# Reading a nanobody's interface with a bacterial lipoprotein, mutant by mutant

A tryptophan on one of the target's strands offered the nanobody a broad aromatic surface, with a loop just before it in the chain. The target was a lipoprotein from Gammaproteobacteria, and the sequence used may represent a single domain.

Target sequence: MKKLLAVCVIGLASFLSGCGDDGIYGSYVNKQYGVKLDVQKDVIKFRDSVFTVKEWDESKKPVYIARTQNKDLGSWTFKIEKVKQGVVYQGAVFEKD

Starting nanobody (VHH): QWQLVESGGGLVQAGGSLRLSCTASGFTVSTVDMGWYRQTAGNEREWVAFIDPDGYINYADSVEGRFTISRDNAKNTVYLQMNSLKPEDTAVYYCAAKRFDYALLRIERYWGQGTPVTVSS

In silico complex, binder last:
Amino acid sequence: MKKLLAVCVIGLASFLSGCGDDGIYGSYVNKQYGVKLDVQKDVIKFRDSVFTVKEWDESKKPVYIARTQNKDLGSWTFKIEKVKQGVVYQGAVFEKD
Amino acid sequence: QWQLVESGGGLVQAGGSLRLSCTASGFTVSTVDMGWYRQTAGNEREWVAFIDPDGYINYADSVEGRFTISRDNAKNTVYLQMNSLKPEDTAVYYCAAKRFDYALLRIERYWGQGTPVTVSS
């Protein structure tokens, strides 16, 4: 099984947590418009704008909610749904890049 | 078409209070991000307060504890209650809406015309 001997996770103590779940972090692209969405723990980049993440709410998986701030736009909340091929944001599919 | 009309600005003594109103037409204030910004001469607009569709509220550090944003969905109106006003709060106050444009996949901002507030010392 994946405890303690799993190559992908150091210190794995619980069954399948973390090792088989990439979560929300990653680089995504909407292929129709070439729009990029890069999701990191402390930063979300959407198109050419950078948003500093102030908090994550992961209580409603597969939807991940990030409360962010941007220098020009002020506060902005990202609600991003994890799906097989990437994420859905605002009804548009962004595929894993 | 989206419109935002601010009202309630004026001249007030330091330590006083004002309530700004922002009435929207063309959209429902509970469905988009609503905020207040302010601008002094020669400076960029600065964010003051924010409320989103879920009721999440945030303030700039300079106003937290003194200003309160609220929303009345029946009147399609957002308020900014400004208490304990200081001369440095003197500015033109703008209501703003932010929405996601699904056709362009980008965040759009809409502004009111502004309401001036002067706080005399």

All structures were predicted, and all effects on binding were computed from them rather than measured. Residues are numbered sequentially along each chain, not by an antibody scheme.

That tryptophan, Trp76, was touched by the binder's Asp33 in CDR1 and by Lys98, Phe100 and Ile107 in CDR3. CDR3 also reached the target's Tyr33, Arg47 and Gln90, while CDR2 met its Arg67, Ser75 and Lys79. Each mutant was built on the current lead, initially the starting nanobody, and compared with it.

## 1. R106Y

The binder's Arg106, in CDR3, lay against the target's Arg47, bringing like charges together. With tyrosine there, the mutant was predicted to bind more weakly and was set aside. Tyr106 still touched Arg47, so the contacts did not explain the loss. Removing an apparent charge conflict need not help.

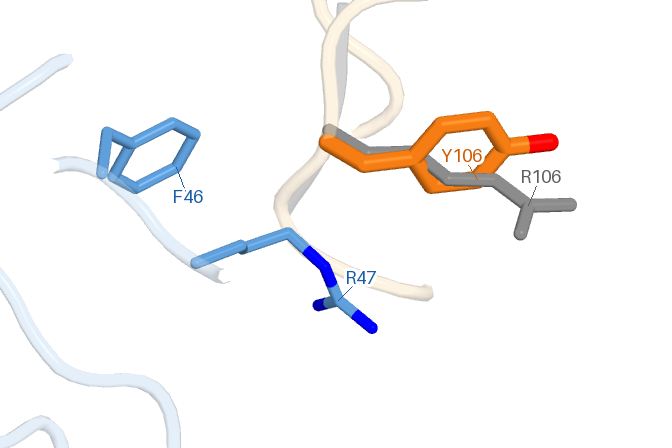
R106Y is shown beside the target's Phe46 and Arg47, with the old side chain gray, the new one orange and target residues blue. In every panel, a dashed line is a polar contact in that particular model; the description keeps to bonds found in a majority of the models.

## 2. D33N+F100Y+L105Q

The binder's Asp33 rested on the target's Trp76, and Phe100 on Phe46, Trp76, Tyr89 and Gln90. Leu105, also in CDR3, nestled among the target's Asn30, Tyr33, Val35 and Ala92, its backbone hydrogen-bonded to Arg47.

The mutant was expected to be a far weaker binder and was dropped. It could not be placed reliably on the target, leaving its contacts unknown. Added polarity at largely hydrophobic sites was a plausible cause, but no single swap could be blamed.

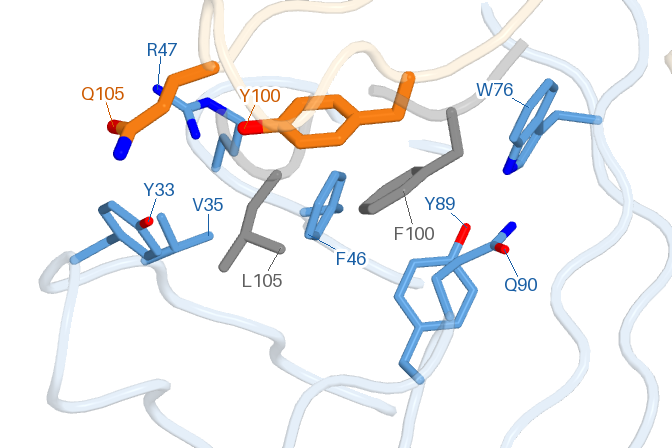
L105Q and F100Y are overlaid on the earlier design's pose, among the target's Tyr33, Val35, Phe46, Trp76 and Tyr89.

## 3. F50Y+F100M+L105I

This mutant gave Phe100 and Leu105 nonpolar replacements and also changed CDR2's Phe50, which touched the target's Ser75. Predicted binding was about the same, so the current lead stayed.

Tyr50 added contact with the target's Trp76 and hydrogen bonding to Thr77. Met100 lost Trp76 but kept its other partners, and Ile105 traded Ala92 for Phe46 and Phe94. Gains and losses may have cancelled.

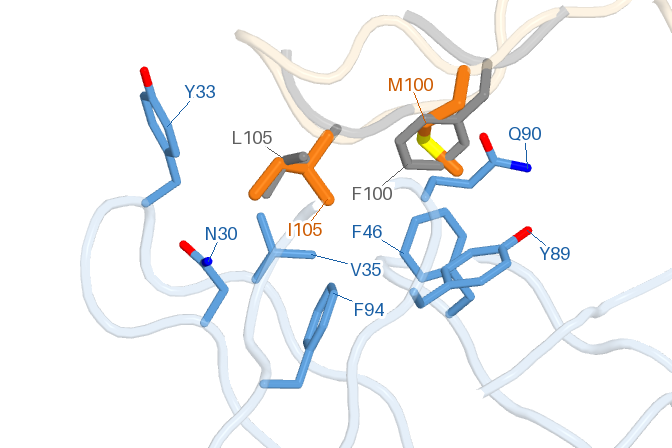
L105I and F100M appear with the target's Asn30, Tyr33, Val35, Phe46, Tyr89, Gln90 and Phe94.

## 4. L105D

Aspartate replaced the binder's Leu105 in the patch around the target's Tyr33 and Val35. The swap was expected to hurt and was not kept. Asp105 left the patch for a salt bridge with Arg47, and the binder's Phe100 lost Tyr89 and Gln90. The new ion pair probably could not repay the lost hydrophobic contact.

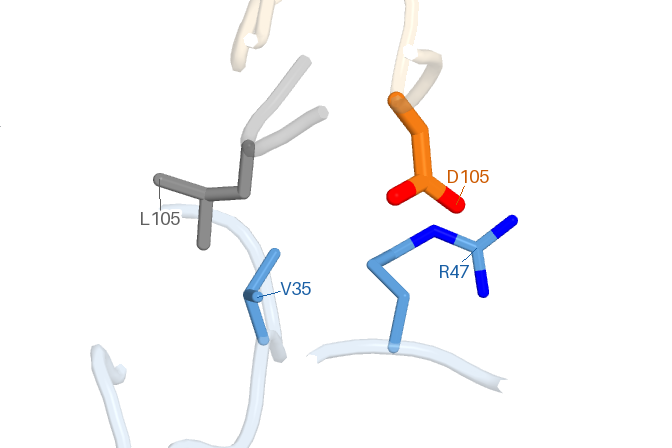
L105D is shown near the target's Val35 and Arg47, with the old binder overlaid on the new pose.

## 5. D52S

In CDR2, Asp52 formed a salt bridge with the target's Arg67. Serine made a poorer predicted binder, and the current lead stood. Ser52 only grazed Arg67, while the binder's Asp54 switched its salt bridge from Lys79 to Arg67. The neighbouring acid apparently could not make up for the missing charge.

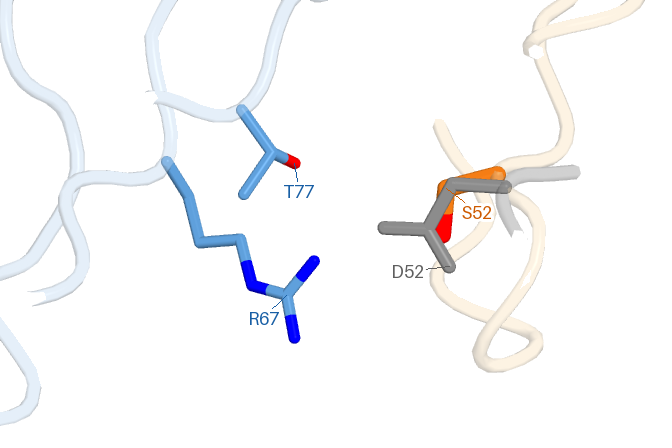
D52S is shown with the target's Arg67 and Thr77.

## 6. Y102R

Tyr102, in CDR3, leaned on the target's Gln90 and hydrogen-bonded to it. The arginine mutant was predicted to bind more tightly and became the current lead. Arg102 made the same kinds of contact with the same loop residue, so the reason for the gain was unclear.

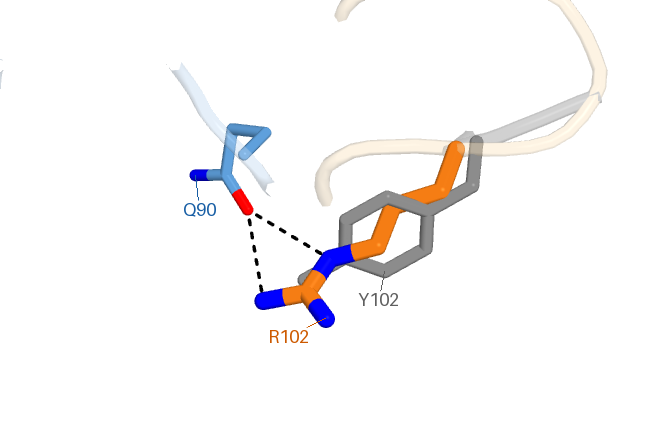
Y102R appears next to the target's Gln90.

## 7. N58V

In the current lead, CDR2's Asn58 hydrogen-bonded to the target's Ser75. Valine was expected to help, and it was carried forward with Y102R. Val58 sat against Ser75 without the bond. A polar group must shed water to form an interface hydrogen bond, so a compact nonpolar contact may have been the better bargain.

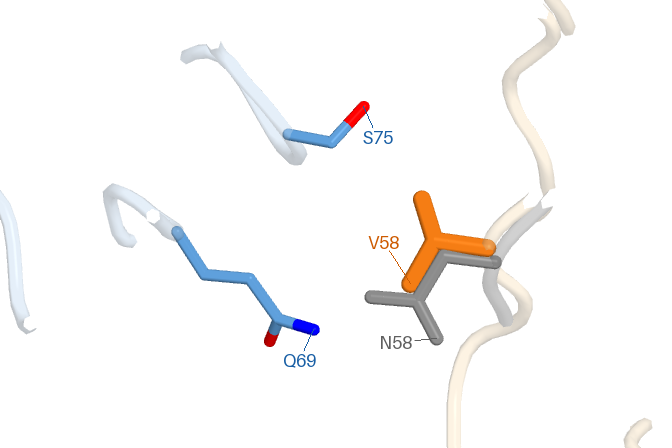
N58V is shown with the target's Gln69 and Ser75.

## 8. R102H

The binder's Arg102 now lay against the target's Gln90 and hydrogen-bonded to both its side chain and its backbone. Histidine left predicted binding essentially unchanged, and arginine stayed. His102 retained the contact and the backbone bond, while the binder's Ala103 lost its bond to Tyr33. Neither missing bond seemed essential.

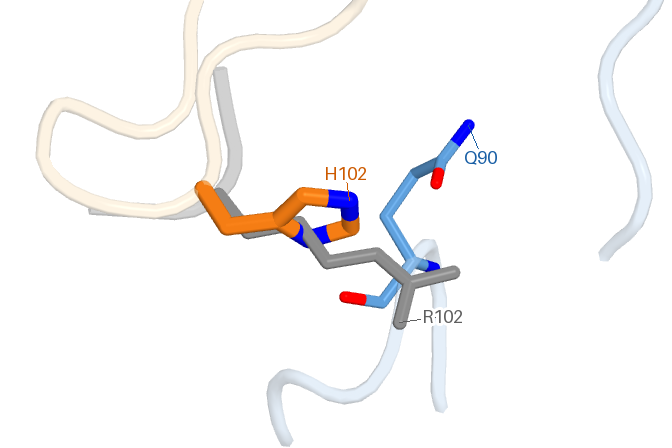
R102H is shown beside the target's Gln90.

## 9. A103I

Ala103, in CDR3, hydrogen-bonded through its backbone to the target's Tyr33. Isoleucine was expected neither to help nor to hurt and was not adopted. Ile103 lost the bond and merely brushed Tyr33, suggesting that its extra bulk found little surface to cover.

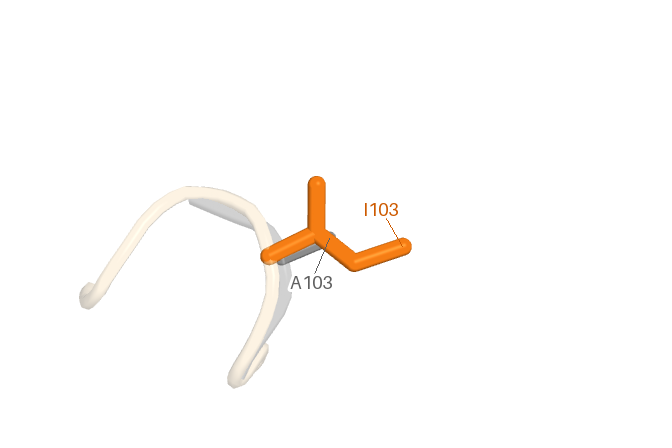
A103I is shown with no target residue near enough to draw.

## 10. R102K

Lysine replaced the binder's Arg102, the hydrogen-bonding partner of the target's Gln90. The mutant was predicted to bind about as tightly, so the current lead remained. Lys102 touched Gln90 without hydrogen bonds. Since arginine, histidine and lysine performed alike, their advantage over tyrosine probably did not rest on a particular bond.

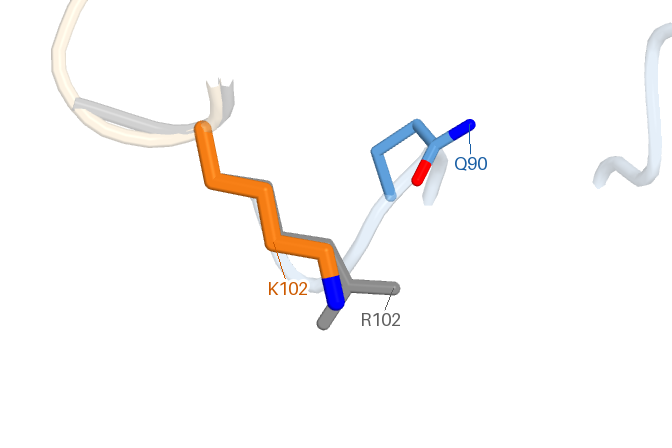
R102K appears alongside the target's Gln90.

## 11. K98W

Near the start of CDR3, Lys98 hydrogen-bonded to the target's backbone at Leu73 and Ser75 and lay against Leu73 and Trp76. Tryptophan gave a far poorer predicted binder and was rejected. Trp98 kept only the Leu73 contact, without hydrogen bonds, and the binder's Phe100 also lost Trp76. The rigid, bulky ring probably disrupted the fit around the target's own tryptophan.

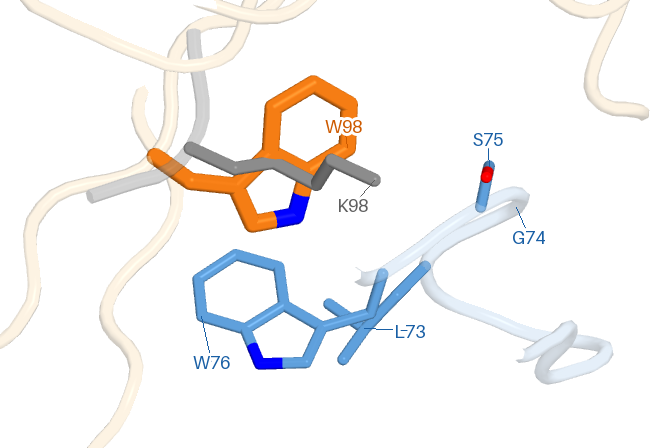
K98W is shown with the target's Leu73, Gly74, Ser75 and Trp76.

## 12. R109Y

Arg109, late in CDR3, hydrogen-bonded to the backbone of the target's Asp72 and touched Leu73. The tyrosine mutant was expected to be a weaker binder and was discarded. Tyr109 kept Leu73 but lost the bond. The binder's Tyr37 also lost its bond to Asp72, and Lys98 and Ile107 no longer rested on Leu73. Arginine may have helped seat this whole target loop.

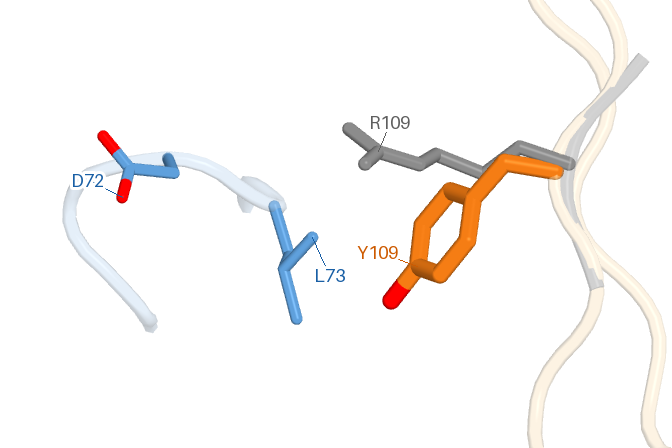
R109Y appears with the target's Asp72 and Leu73.

## 13. F100L

The binder's Phe100 spanned the target's Phe46, Trp76, Tyr89 and Gln90. Swapping it for leucine was expected to hurt, so phenylalanine stayed. Leu100 kept all but Tyr89. Reach across this aromatic cluster may have mattered, since the longer methionine in mutant 3 still touched Tyr89, though it came with other swaps.

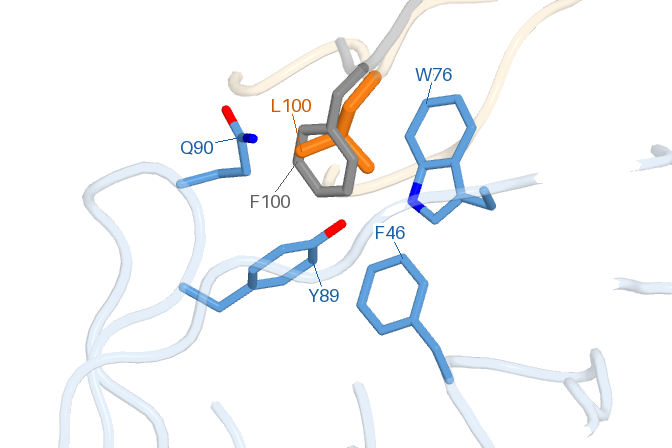
F100L is shown among the target's Phe46, Trp76, Tyr89 and Gln90.

## 14. D33N

CDR1's Asp33, resting on the target's Trp76, was exchanged for its neutral amide counterpart. The mutant was a comparable predicted binder and did not replace the current lead. Asn33 kept Trp76 and added a hydrogen bond to Ser75, while the binder's Ile107 lost Leu73. The negative charge appeared dispensable.

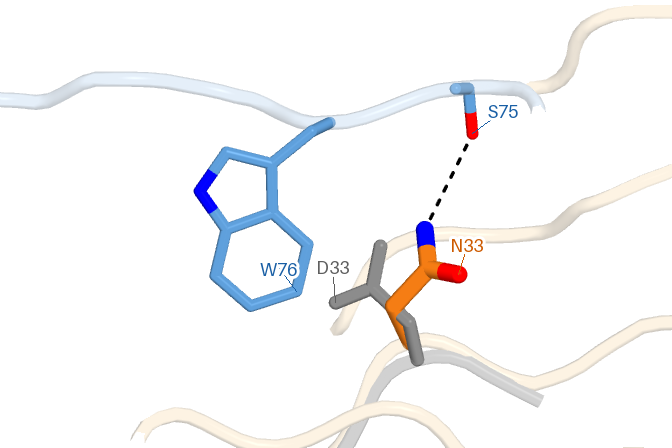
D33N is shown beside the target's Ser75 and Trp76.

## 15. D33N+D52E+K98V

The binder's Asp33 touched the target's Trp76, and Asp52 paired with Arg67 and hydrogen-bonded to Thr77. Lys98 held the target's backbone at Leu73 and Ser75 while touching Leu73 and Trp76. The combined mutant was expected to be a stronger binder and became the current lead.

Asn33 kept Trp76 and bonded to the backbone of Ser75. Glu52 retained Arg67 and Thr77 and also bonded to Ser75, while Val98 touched only Trp76. Asparagine may have taken over part of lysine's role as the longer glutamate extended the polar network. D33N alone had changed little, but the contributions of the other swaps could not be separated.

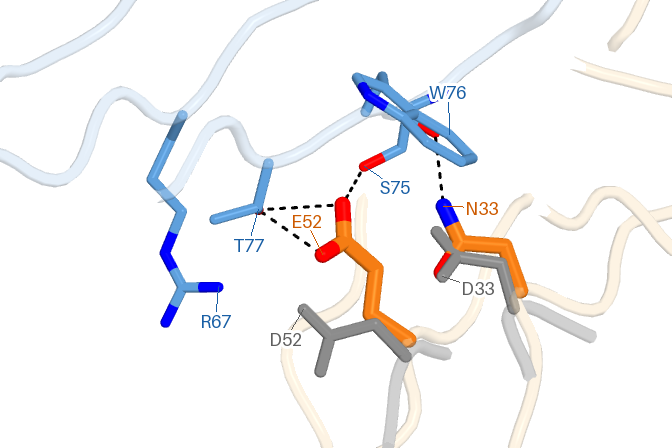
D52E and D33N appear with the target's Arg67, Ser75, Trp76 and Thr77.

## 16. L105W

The binder's Leu105 still sat among the target's Asn30, Tyr33, Val35 and Ala92. Tryptophan made no appreciable difference to predicted binding, and leucine was retained. Trp105 lost Asn30, gained Phe46, Gln90 and Phe94, and kept the backbone bond to Arg47. Losses elsewhere, including the contact between the binder's Phe100 and the target's Tyr89, may have offset its wider coverage.

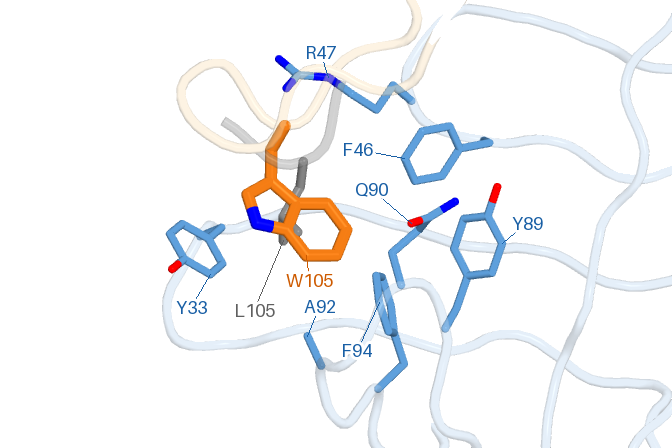
L105W is shown among the target's Tyr33, Phe46, Arg47, Tyr89, Gln90, Ala92 and Phe94.

## What the predictions favored

Mutant 15 was the best design overall. It carried D33N+D52E+N58V+K98V+Y102R, had a confidently modelled interface, and was predicted to bind far more tightly than the starting nanobody.

Final sequence: QWQLVESGGGLVQAGGSLRLSCTASGFTVSTVNMGWYRQTAGNEREWVAFIEPDGYIVYADSVEGRFTISRDNAKNTVYLQMNSLKPEDTAVYYCAAVRFDRALLRIERYWGQGTPVTVSS

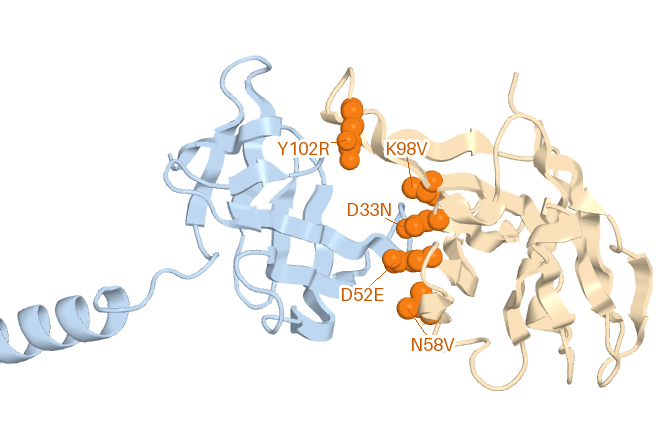
The whole final complex is shown with the target pale blue, the binder pale orange and the side chains that differ from the start as orange spheres.

The predictions favored a CDR3 that laid hydrophobic side chains across the target's aromatic surface. Phe100 spanned Phe46, Trp76 and Tyr89, supported by Ile107, which was never varied. Binder position 105 suited a sizeable nonpolar residue against the target's Tyr33 and Val35.

Around this core, they favored an acid at binder position 52 facing the target's Arg67, valine at 58 against Ser75, and arginine over tyrosine at 106 and 109. Arginine, histidine or lysine served at 102, beside the target's Gln90. The binder's Asn33, Glu52 and Val98 were favored as a set along the Ser75 to Thr77 strand.

The predictions argued against tryptophan at binder position 98, leucine at 100, serine at 52, and making 100 and 105 more polar together. They also disfavored aspartate at 105, even though it gained a salt bridge.